The site on this PqqD family protein poses a mixed chemical problem: a binder must satisfy the backbone of an exposed strand, cover the nonpolar side chains between that strand and a helix, and accommodate acidic residues on the helix itself. The binder is a 122-residue nanobody. Every structure and outcome described here is computed, and none is measured.

Target: MMRPKRNPDVQTKMLPDGHVVIFSKQSDWAHTITPLAAIAWEFCDGEHSVDEIVSQVLAYSSDSTAAEIQPAICELLNDFAQGGLVSDTSA

Starting nanobody: QVQLQESGGGLVQAGGSLRLSCAASGRTFSTYDMGWFRQAPGKEREFVAAVSGSGGATYNADSVKGRFTISRDNAKNTVSLQMNSLKPEDTAVYYCAAAVRTTRLMRAWTYWGQGTQVTVSS

Here is the predicted structure of the unmutated complex.
Amino acid sequence: MMRPKRNPDVQTKMLPDGHVVIFSKQSDWAHTITPLAAIAWEFCDGEHSVDEIVSQVLAYSSDSTAAEIQPAICELLNDFAQGGLVSDTSA
Amino acid sequence: QVQLQESGGGLVQAGGSLRLSCAASGRTFSTYDMGWFRQAPGKEREFVAAVSGSGGATYNADSVKGRFTISRDNAKNTVSLQMNSLKPEDTAVYYCAAAVRTTRLMRAWTYWGQGTQVTVSS
Repeated sequence: MMRPKRNPDVQTKMLPDGHVVIFSKQSDWAHTITPLAAIAWEFCDGEHSVDEIVSQVLAYSSDSTAAEIQPAICELLNDFAQGGLVSDTSA
Repeated sequence: QVQLQESGGGLVQAGGSLRLSCAASGRTFSTYDMGWFRQAPGKEREFVAAVSGSGGATYNADSVKGRFTISRDNAKNTVSLQMNSLKPEDTAVYYCAAAVRTTRLMRAWTYWGQGTQVTVSS
């Protein structure tokens, strides 16, 4: 089971509206994620499965359904991994 | 692909104003989110402001909220940053950047300009 973990070489800054900017330590690339995605990012600690992360996001977004959130978060986590923002703990 | 060139930097007194401009070349300017980042000497690059490709939503760092206004002109392929009430801590190299959408929840800031120096004297 995939358990994503934030790359320790990135830094984050939360903006006043809840968006989060993610930087490399060398500042050679950056990403901006929405407040919903920031919840998922916080649970990318190597201790939560994808299903557990989806469940946490659902708990914080009471106005959304699992059918709307689950595919969006799964896509987000895959993009985190492809972009080098997280790694799988099995690696 | 898009190439970005900043202009409008310079020396300004605290409390003053400055307007940065960024000219974009290449295809499909209107599809990119555009933004400004800055980096002071010895510090890490930080986000300043962004505007979506549809000319809609803007996002601002807390440190510049109420003082800086980002805007874009899709007909001229430019993005601008109006900086008011400038403080010495705003001194930095300011970079224009363009983001591609990787998902509905994330943007990757892929294209960067060379930067323009802004110096705010006390």

Numbering is sequential along each chain and follows no antibody scheme. The starting design is the first running best.

## Mutant 1: Y59T and M106V

Binder Y59, in CDR2, rests on target H19, while M106, in CDR3, sits among target H31, I33, L76, D79 and F80. The Y59T/M106V variant is predicted to lose much of its affinity. No reliable bound structure emerges. Both replacements are shorter and may fall short of their partners, but their effects cannot be separated.

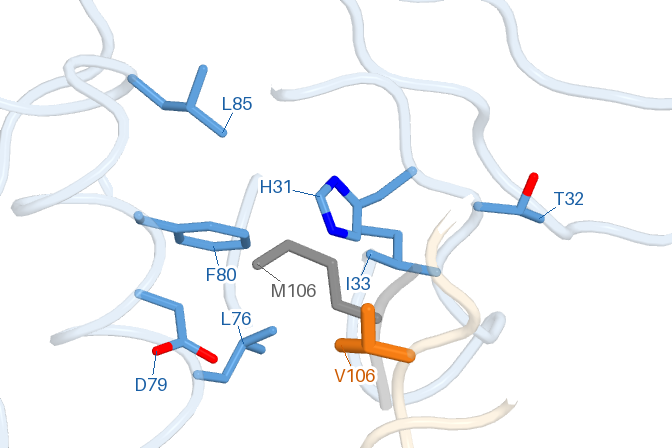
M106V near target H31, I33, L76 and F80, with the old side chain gray, the new one orange and target residues blue. The close-ups each come from a single predicted structure, whose polar contacts are dashed; some don't hold up in repeat predictions, and the text doesn't count them.

## Mutant 2: T102I and L105I

In CDR3, T102 grazes target E75 and D79, while L105 forms a backbone hydrogen bond with target T34 and contacts A72 and L76. The T102I/L105I variant is predicted to be far less able to bind. Its placement on the target is uncertain, so contacts cannot explain the loss.

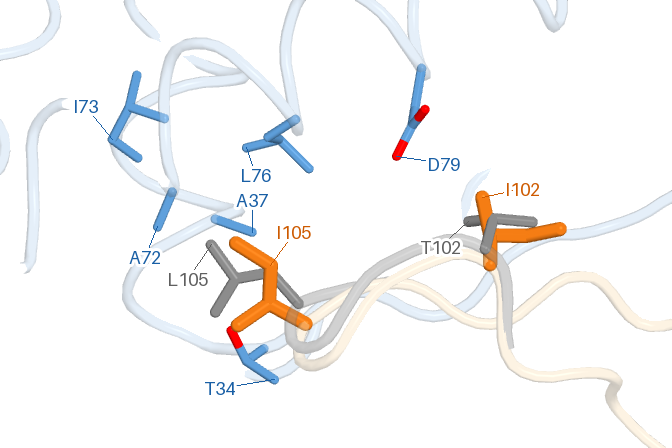
T102I and L105I near target T34, A72, L76 and D79.

## Mutant 3: T103S and R104I

CDR3 residue T103 lies against target E75 and D79, and its neighbor R104 only brushes target T34 and A72. Predicted binding with T103S/R104I worsens. The complex is not modelled with confidence, leaving open whether the lost methyl group, the lost charge or something else matters.

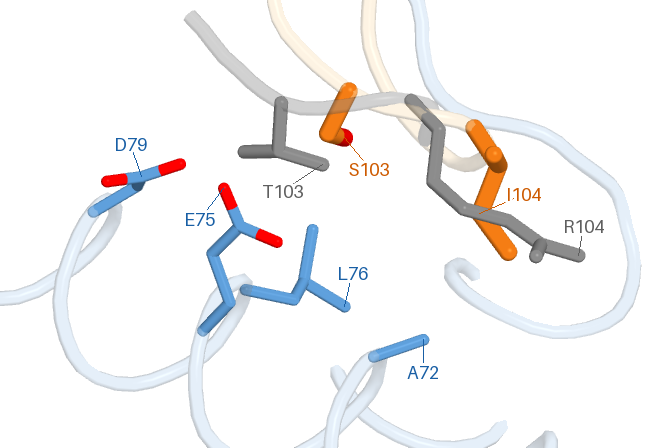
T103S and R104I near target A72, E75, L76 and D79.

## Mutant 4: L105T and M106V

Binder L105 and M106 together cover a nonpolar patch that includes target I33, A72, L76 and F80. Given L105T/M106V, binding is expected to diminish. No dependable pose results, though short side chains that branch near the backbone may cover this patch poorly.

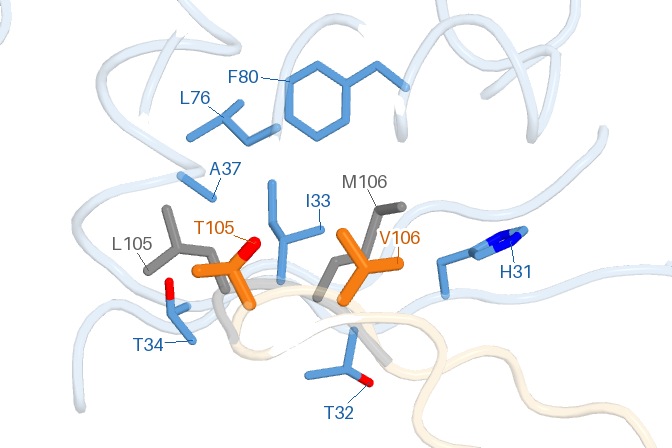
L105T and M106V near target I33, T34, L76 and F80.

## Mutant 5: L105I and M106D

The same two binder residues, both touching target L76, become isoleucine and aspartate. Against the running best, L105I/M106D likely loses on predicted binding. The bound arrangement is unresolved. A carboxylate would plausibly be costly to bury among nonpolar residues and near target D79.

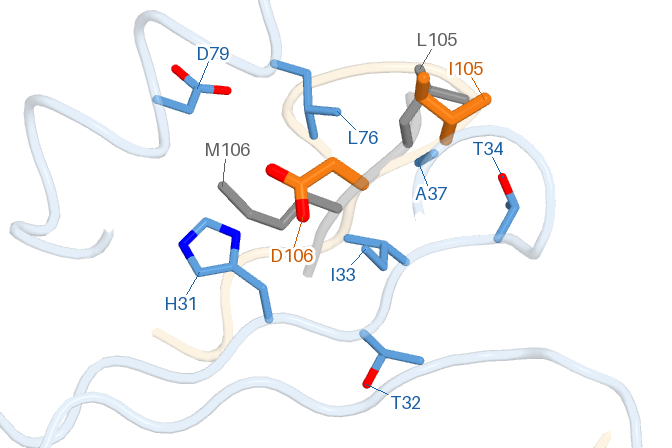
L105I and M106D near target I33, T34, L76 and D79.

## Mutant 6: A108R

CDR3 residue A108 makes only glancing contact with target A30 and H31. The affinity prediction for A108R is a large improvement over the running best, and the mutation is carried forward. The arginine lies against target W29 and H31 and hydrogen-bonds to H31, while binder T102 gains a hydrogen bond to target D79. The long side chain probably engages aromatic surface that alanine cannot reach.

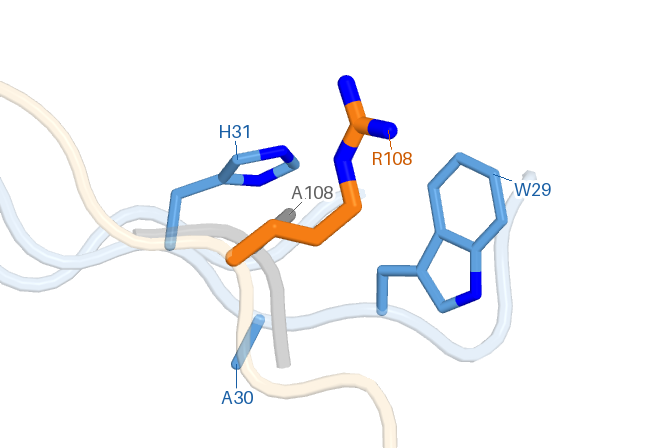
A108R near target W29, A30 and H31.

## Mutant 7: T102R and L105I

Binder T102 now hydrogen-bonds to target D79, and the L105 side chain touches target A37, A72 and L76. The T102R/L105I variant is predicted to lose affinity. R102 forms a salt bridge with target D79, while I105 keeps the backbone bond but trades contact with target A72 for T34. The altered fit may cost more than the charge pair supplies, although neither mutation is isolated.

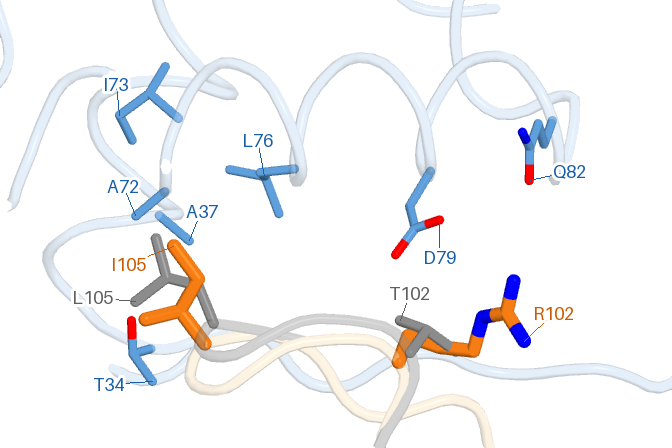
T102R and L105I near target T34, A72, L76 and D79.

## Mutant 8: R108V

Binder R108 contacts target W29 and H31, with a hydrogen bond to the latter. The R108V variant is predicted to be about as able to bind, and the running best retains arginine. Valine touches both rings without the hydrogen bond. Binder R101 gains salt bridges to target E75 and D79, while binder Y59, T102 and T103 lose contacts, so gains and losses may offset each other.

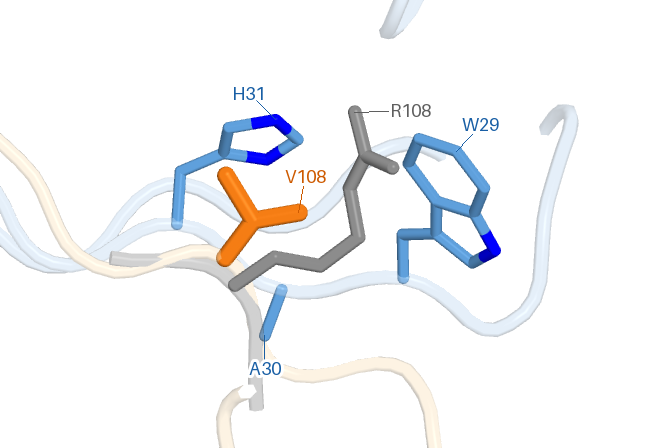
R108V near target W29, A30 and H31.

## Mutant 9: M106L and R108Q

Binder M106 sits among target H31, I33, L76, D79 and F80, and R108 hydrogen-bonds to target H31. Computed binding with M106L/R108Q worsens sharply. Leucine no longer reaches target D79, glutamine keeps the ring contacts but lacks the hydrogen bond, and binder L105 leaves target A37. These modest changes do not clearly explain so large a decline.

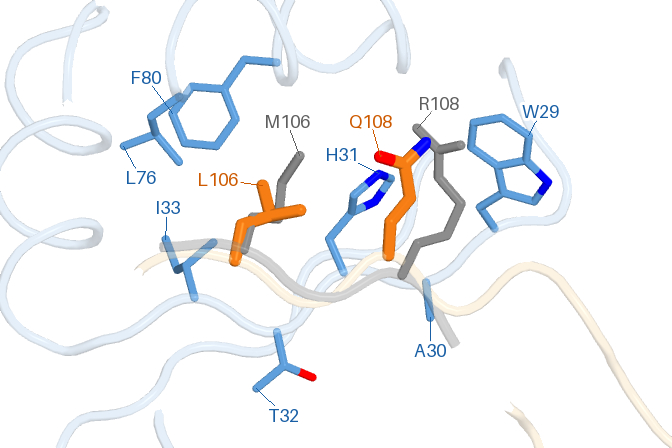
M106L and R108Q near target W29, H31, I33 and F80.

## Mutant 10: T103S and T110I

Binder T103 rests on target E75 and D79, whereas T110, also in CDR3, has no persistent partner. Given T103S/T110I, binding is expected to improve, and both mutations enter the running best. S103 only skims the helix, but I110 meets target W29. Binder F47 gains contact with target T32, T102 settles against target D79, and R108 hydrogen-bonds to that aspartate's backbone. Nonpolar contact with the tryptophan is a plausible contributor, though the two mutations are not separated here.

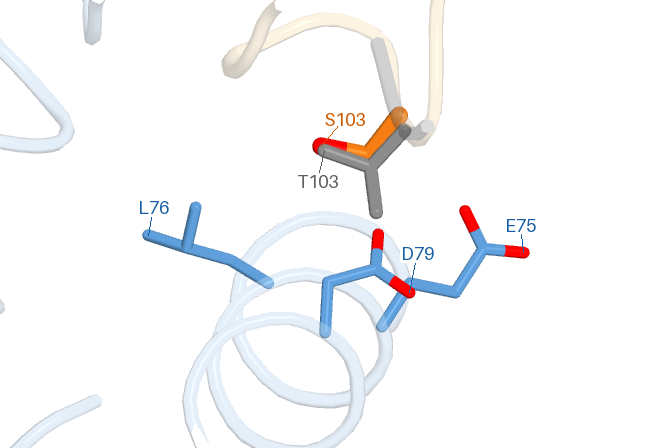
T103S near target E75, L76 and D79.

## Mutant 11: L105I and R108M

Binder L105 touches target T34, A37, A72 and L76, while R108 spans target W29, H31 and the D79 backbone. Against the running best, L105I/R108M likely loses heavily on predicted binding. I105 gives up target A72, M108 keeps the rings without the hydrogen bond, and binder T102 loses its packing against target D79. Both mutations may loosen the hold on the helix.

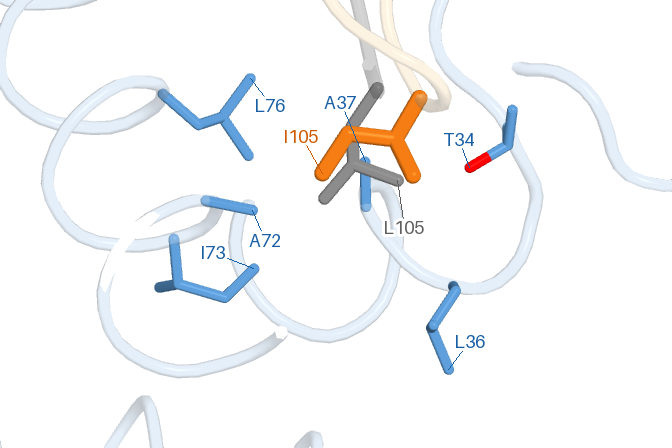
L105I near target T34, A37, A72 and L76.

## Mutant 12: S103H and R108M

Binder S103 lightly contacts target E75, L76 and D79, and R108 bonds to the target D79 backbone. The affinity prediction for S103H/R108M is a decline from the running best. Histidine lies on target A72, E75 and L76 and hydrogen-bonds to the A72 backbone. However, binder L105 loses target A72, and neither T102 nor M108 holds target D79. The new contacts apparently fail to compensate.

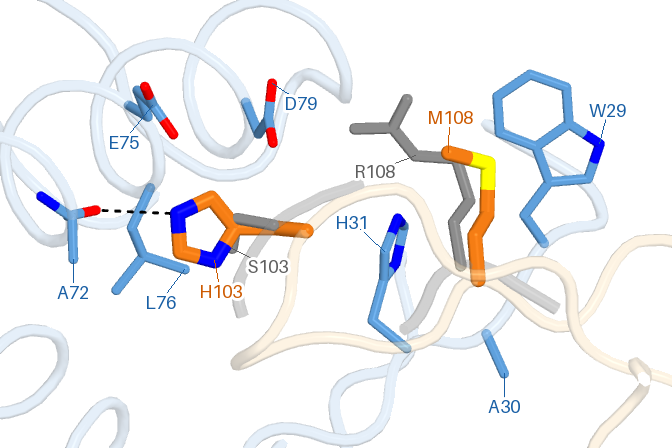
S103H and R108M near target W29, H31, A72 and D79.

## Mutant 13: A57S

Binder A57, in CDR2, has no lasting contact with the target. The A57S variant is predicted to keep roughly the same affinity and is not adopted. Serine also finds no steady partner, which probably explains the tie.

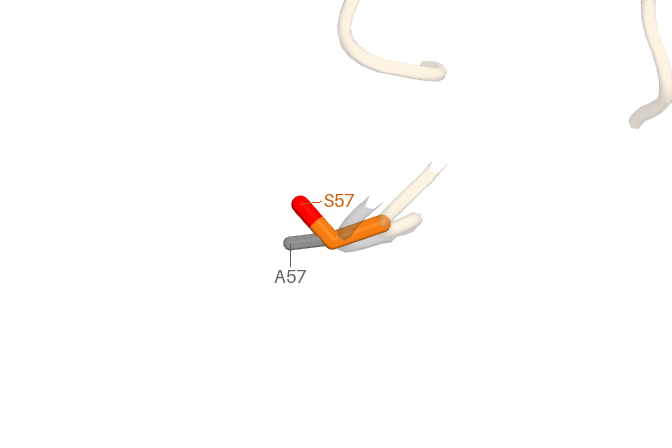
A57S, with no target residue close enough to draw.

## Mutant 14: A57S and T102I

Binder A57 lies off the interface, while T102 touches and hydrogen-bonds to target D79. The A57S/T102I variant is predicted to be better able to bind and becomes the running best. Because A57S alone is neutral, T102I is the likely cause. Isoleucine still touches target D79, but the hydrogen bonds to it from binder positions 102 and 108 disappear, and binder F47 and L105 lose target T32 and A37, respectively. The contacts do not explain the gain.

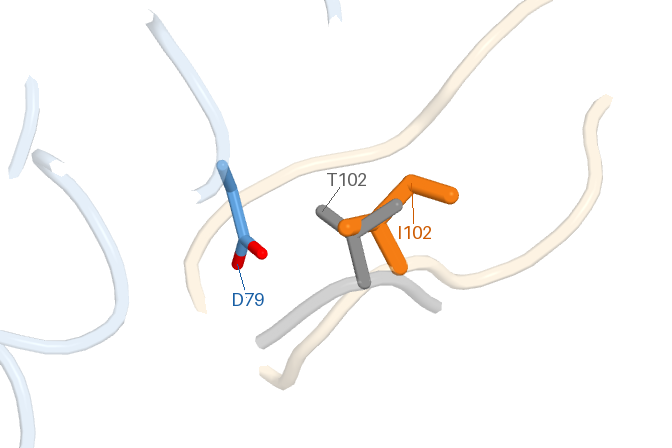
T102I near target D79.

## Mutant 15: I102L and R107I

Binder I102 rests on target D79, and CDR3 residue R107 pairs through its backbone with target T32. Predicted binding with I102L/R107I improves, and both mutations are kept. L102 preserves the contact, while I107 retains the backbone bond and adds packing against target T32. Binder R108 regains its bond to the target D79 backbone, although binder Y59 and W109 lose interactions with target T32. Isoleucine favors strand conformations and may suit this paired segment, but its contribution is not isolated.

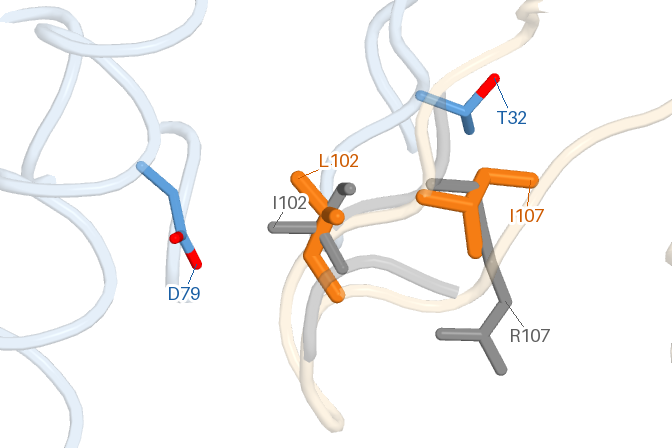
I102L and R107I near target T32 and D79.

## Mutant 16: I107R and R108E

Binder I107 lies against target T32, and R108 hydrogen-bonds to target H31 and the D79 backbone. Given I107R/R108E, binding is expected to diminish. R107 keeps only the backbone pairing, and binder W109 resumes packing against target T32. E108 retains the ring contacts and the bond to target H31, but not the bond to D79. A carboxylate cannot donate to a backbone carbonyl and may be repelled by the acidic helix.

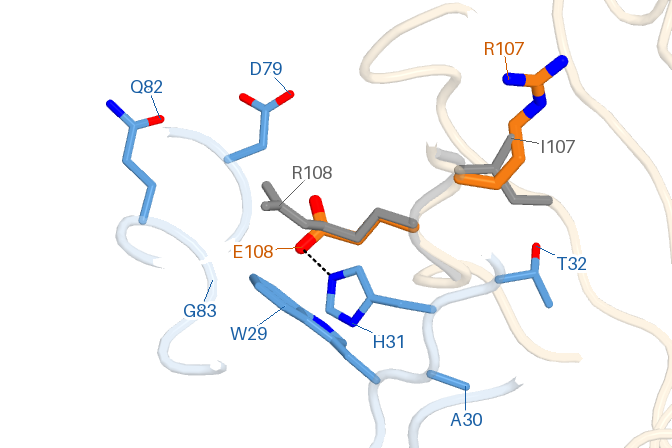
I107R and R108E near target W29, H31, T32 and D79.

## Mutant 17: L102I and R108M

Binder L102 touches target D79, while R108 links target W29, H31 and D79. Against the running best, L102I/R108M likely loses by a wide margin on predicted binding. I102 maintains its contact, but M108 touches only target H31 and makes no hydrogen bonds, and binder W112 leaves target A30. Since isoleucine at 102 is tolerated in an earlier running best, R108M is the likelier cause.

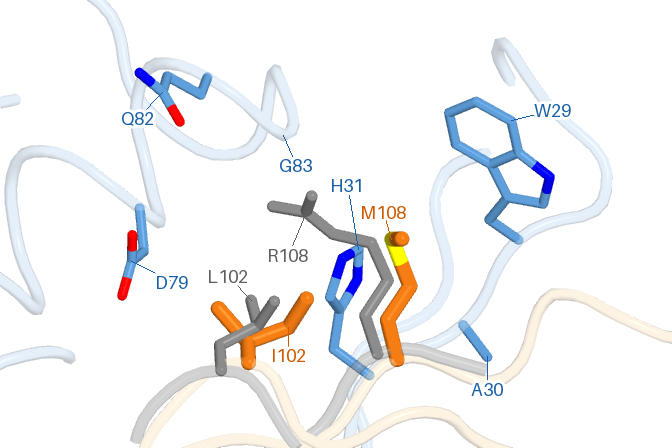
L102I and R108M near target W29, H31 and D79.

## Mutant 18: I110D

Binder I110 lies against target W29. The affinity prediction for I110D is a decline from the running best. Aspartate has no stable partner, binder R108 loses its hydrogen bonds to target H31 and D79, and framework R45 leaves target F23. A nonpolar residue at 110 probably both covers the tryptophan and helps position R108.

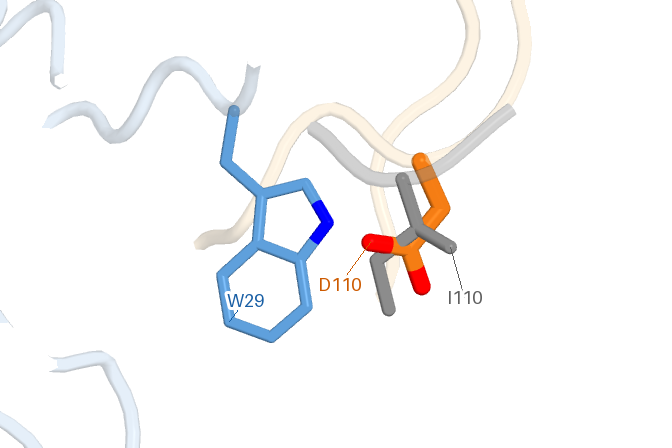
I110D near target W29.

## The final design

The best design overall is mutant 15, which differs from the start by A57S, T102L, T103S, R107I, A108R and T110I. It is predicted to bind far better than the starting nanobody, and its interface is modelled with confidence.

Final sequence: QVQLQESGGGLVQAGGSLRLSCAASGRTFSTYDMGWFRQAPGKEREFVAAVSGSGGSTYNADSVKGRFTISRDNAKNTVSLQMNSLKPEDTAVYYCAAAVRLSRLMIRWIYWGQGTQVTVSS

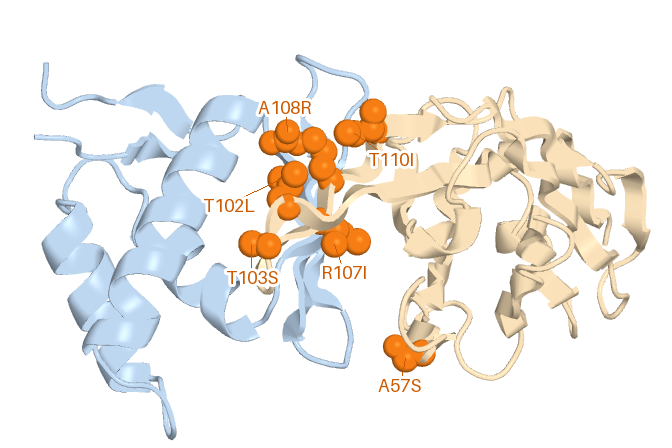
The final complex, with the target pale blue, the binder pale orange and side chains that differ from the start as orange spheres.

The predictions favor a CDR3 that runs along the target strand, with the backbones of binder 105, 107 and 109 bonded to target T34, T32 and A30. Leucine at 105 and methionine at 106 cover the nonpolar patch around target L76, and binder W109 lies on target A30 and H31. Outside CDR3, binder F37, R45, F47 and Y59 cover the surface formed by target L15, V21 and F23.

The clearest preference is for arginine over alanine at 108, where it lies on target W29 and H31 and hydrogen-bonds to H31 and the D79 backbone. Valine ties in one background, with rearranged contacts. Aliphatic side chains are also favored at 102 and 110, and possibly at 107.

The predictions disfavor aspartate at 110. They also disfavor replacing L105 or M106, even conservatively, and placing methionine, glutamine or glutamate at 108, although that evidence comes only from paired mutations. An added salt bridge or hydrogen bond to the helix does not ensure better predicted binding when neighboring contacts are lost.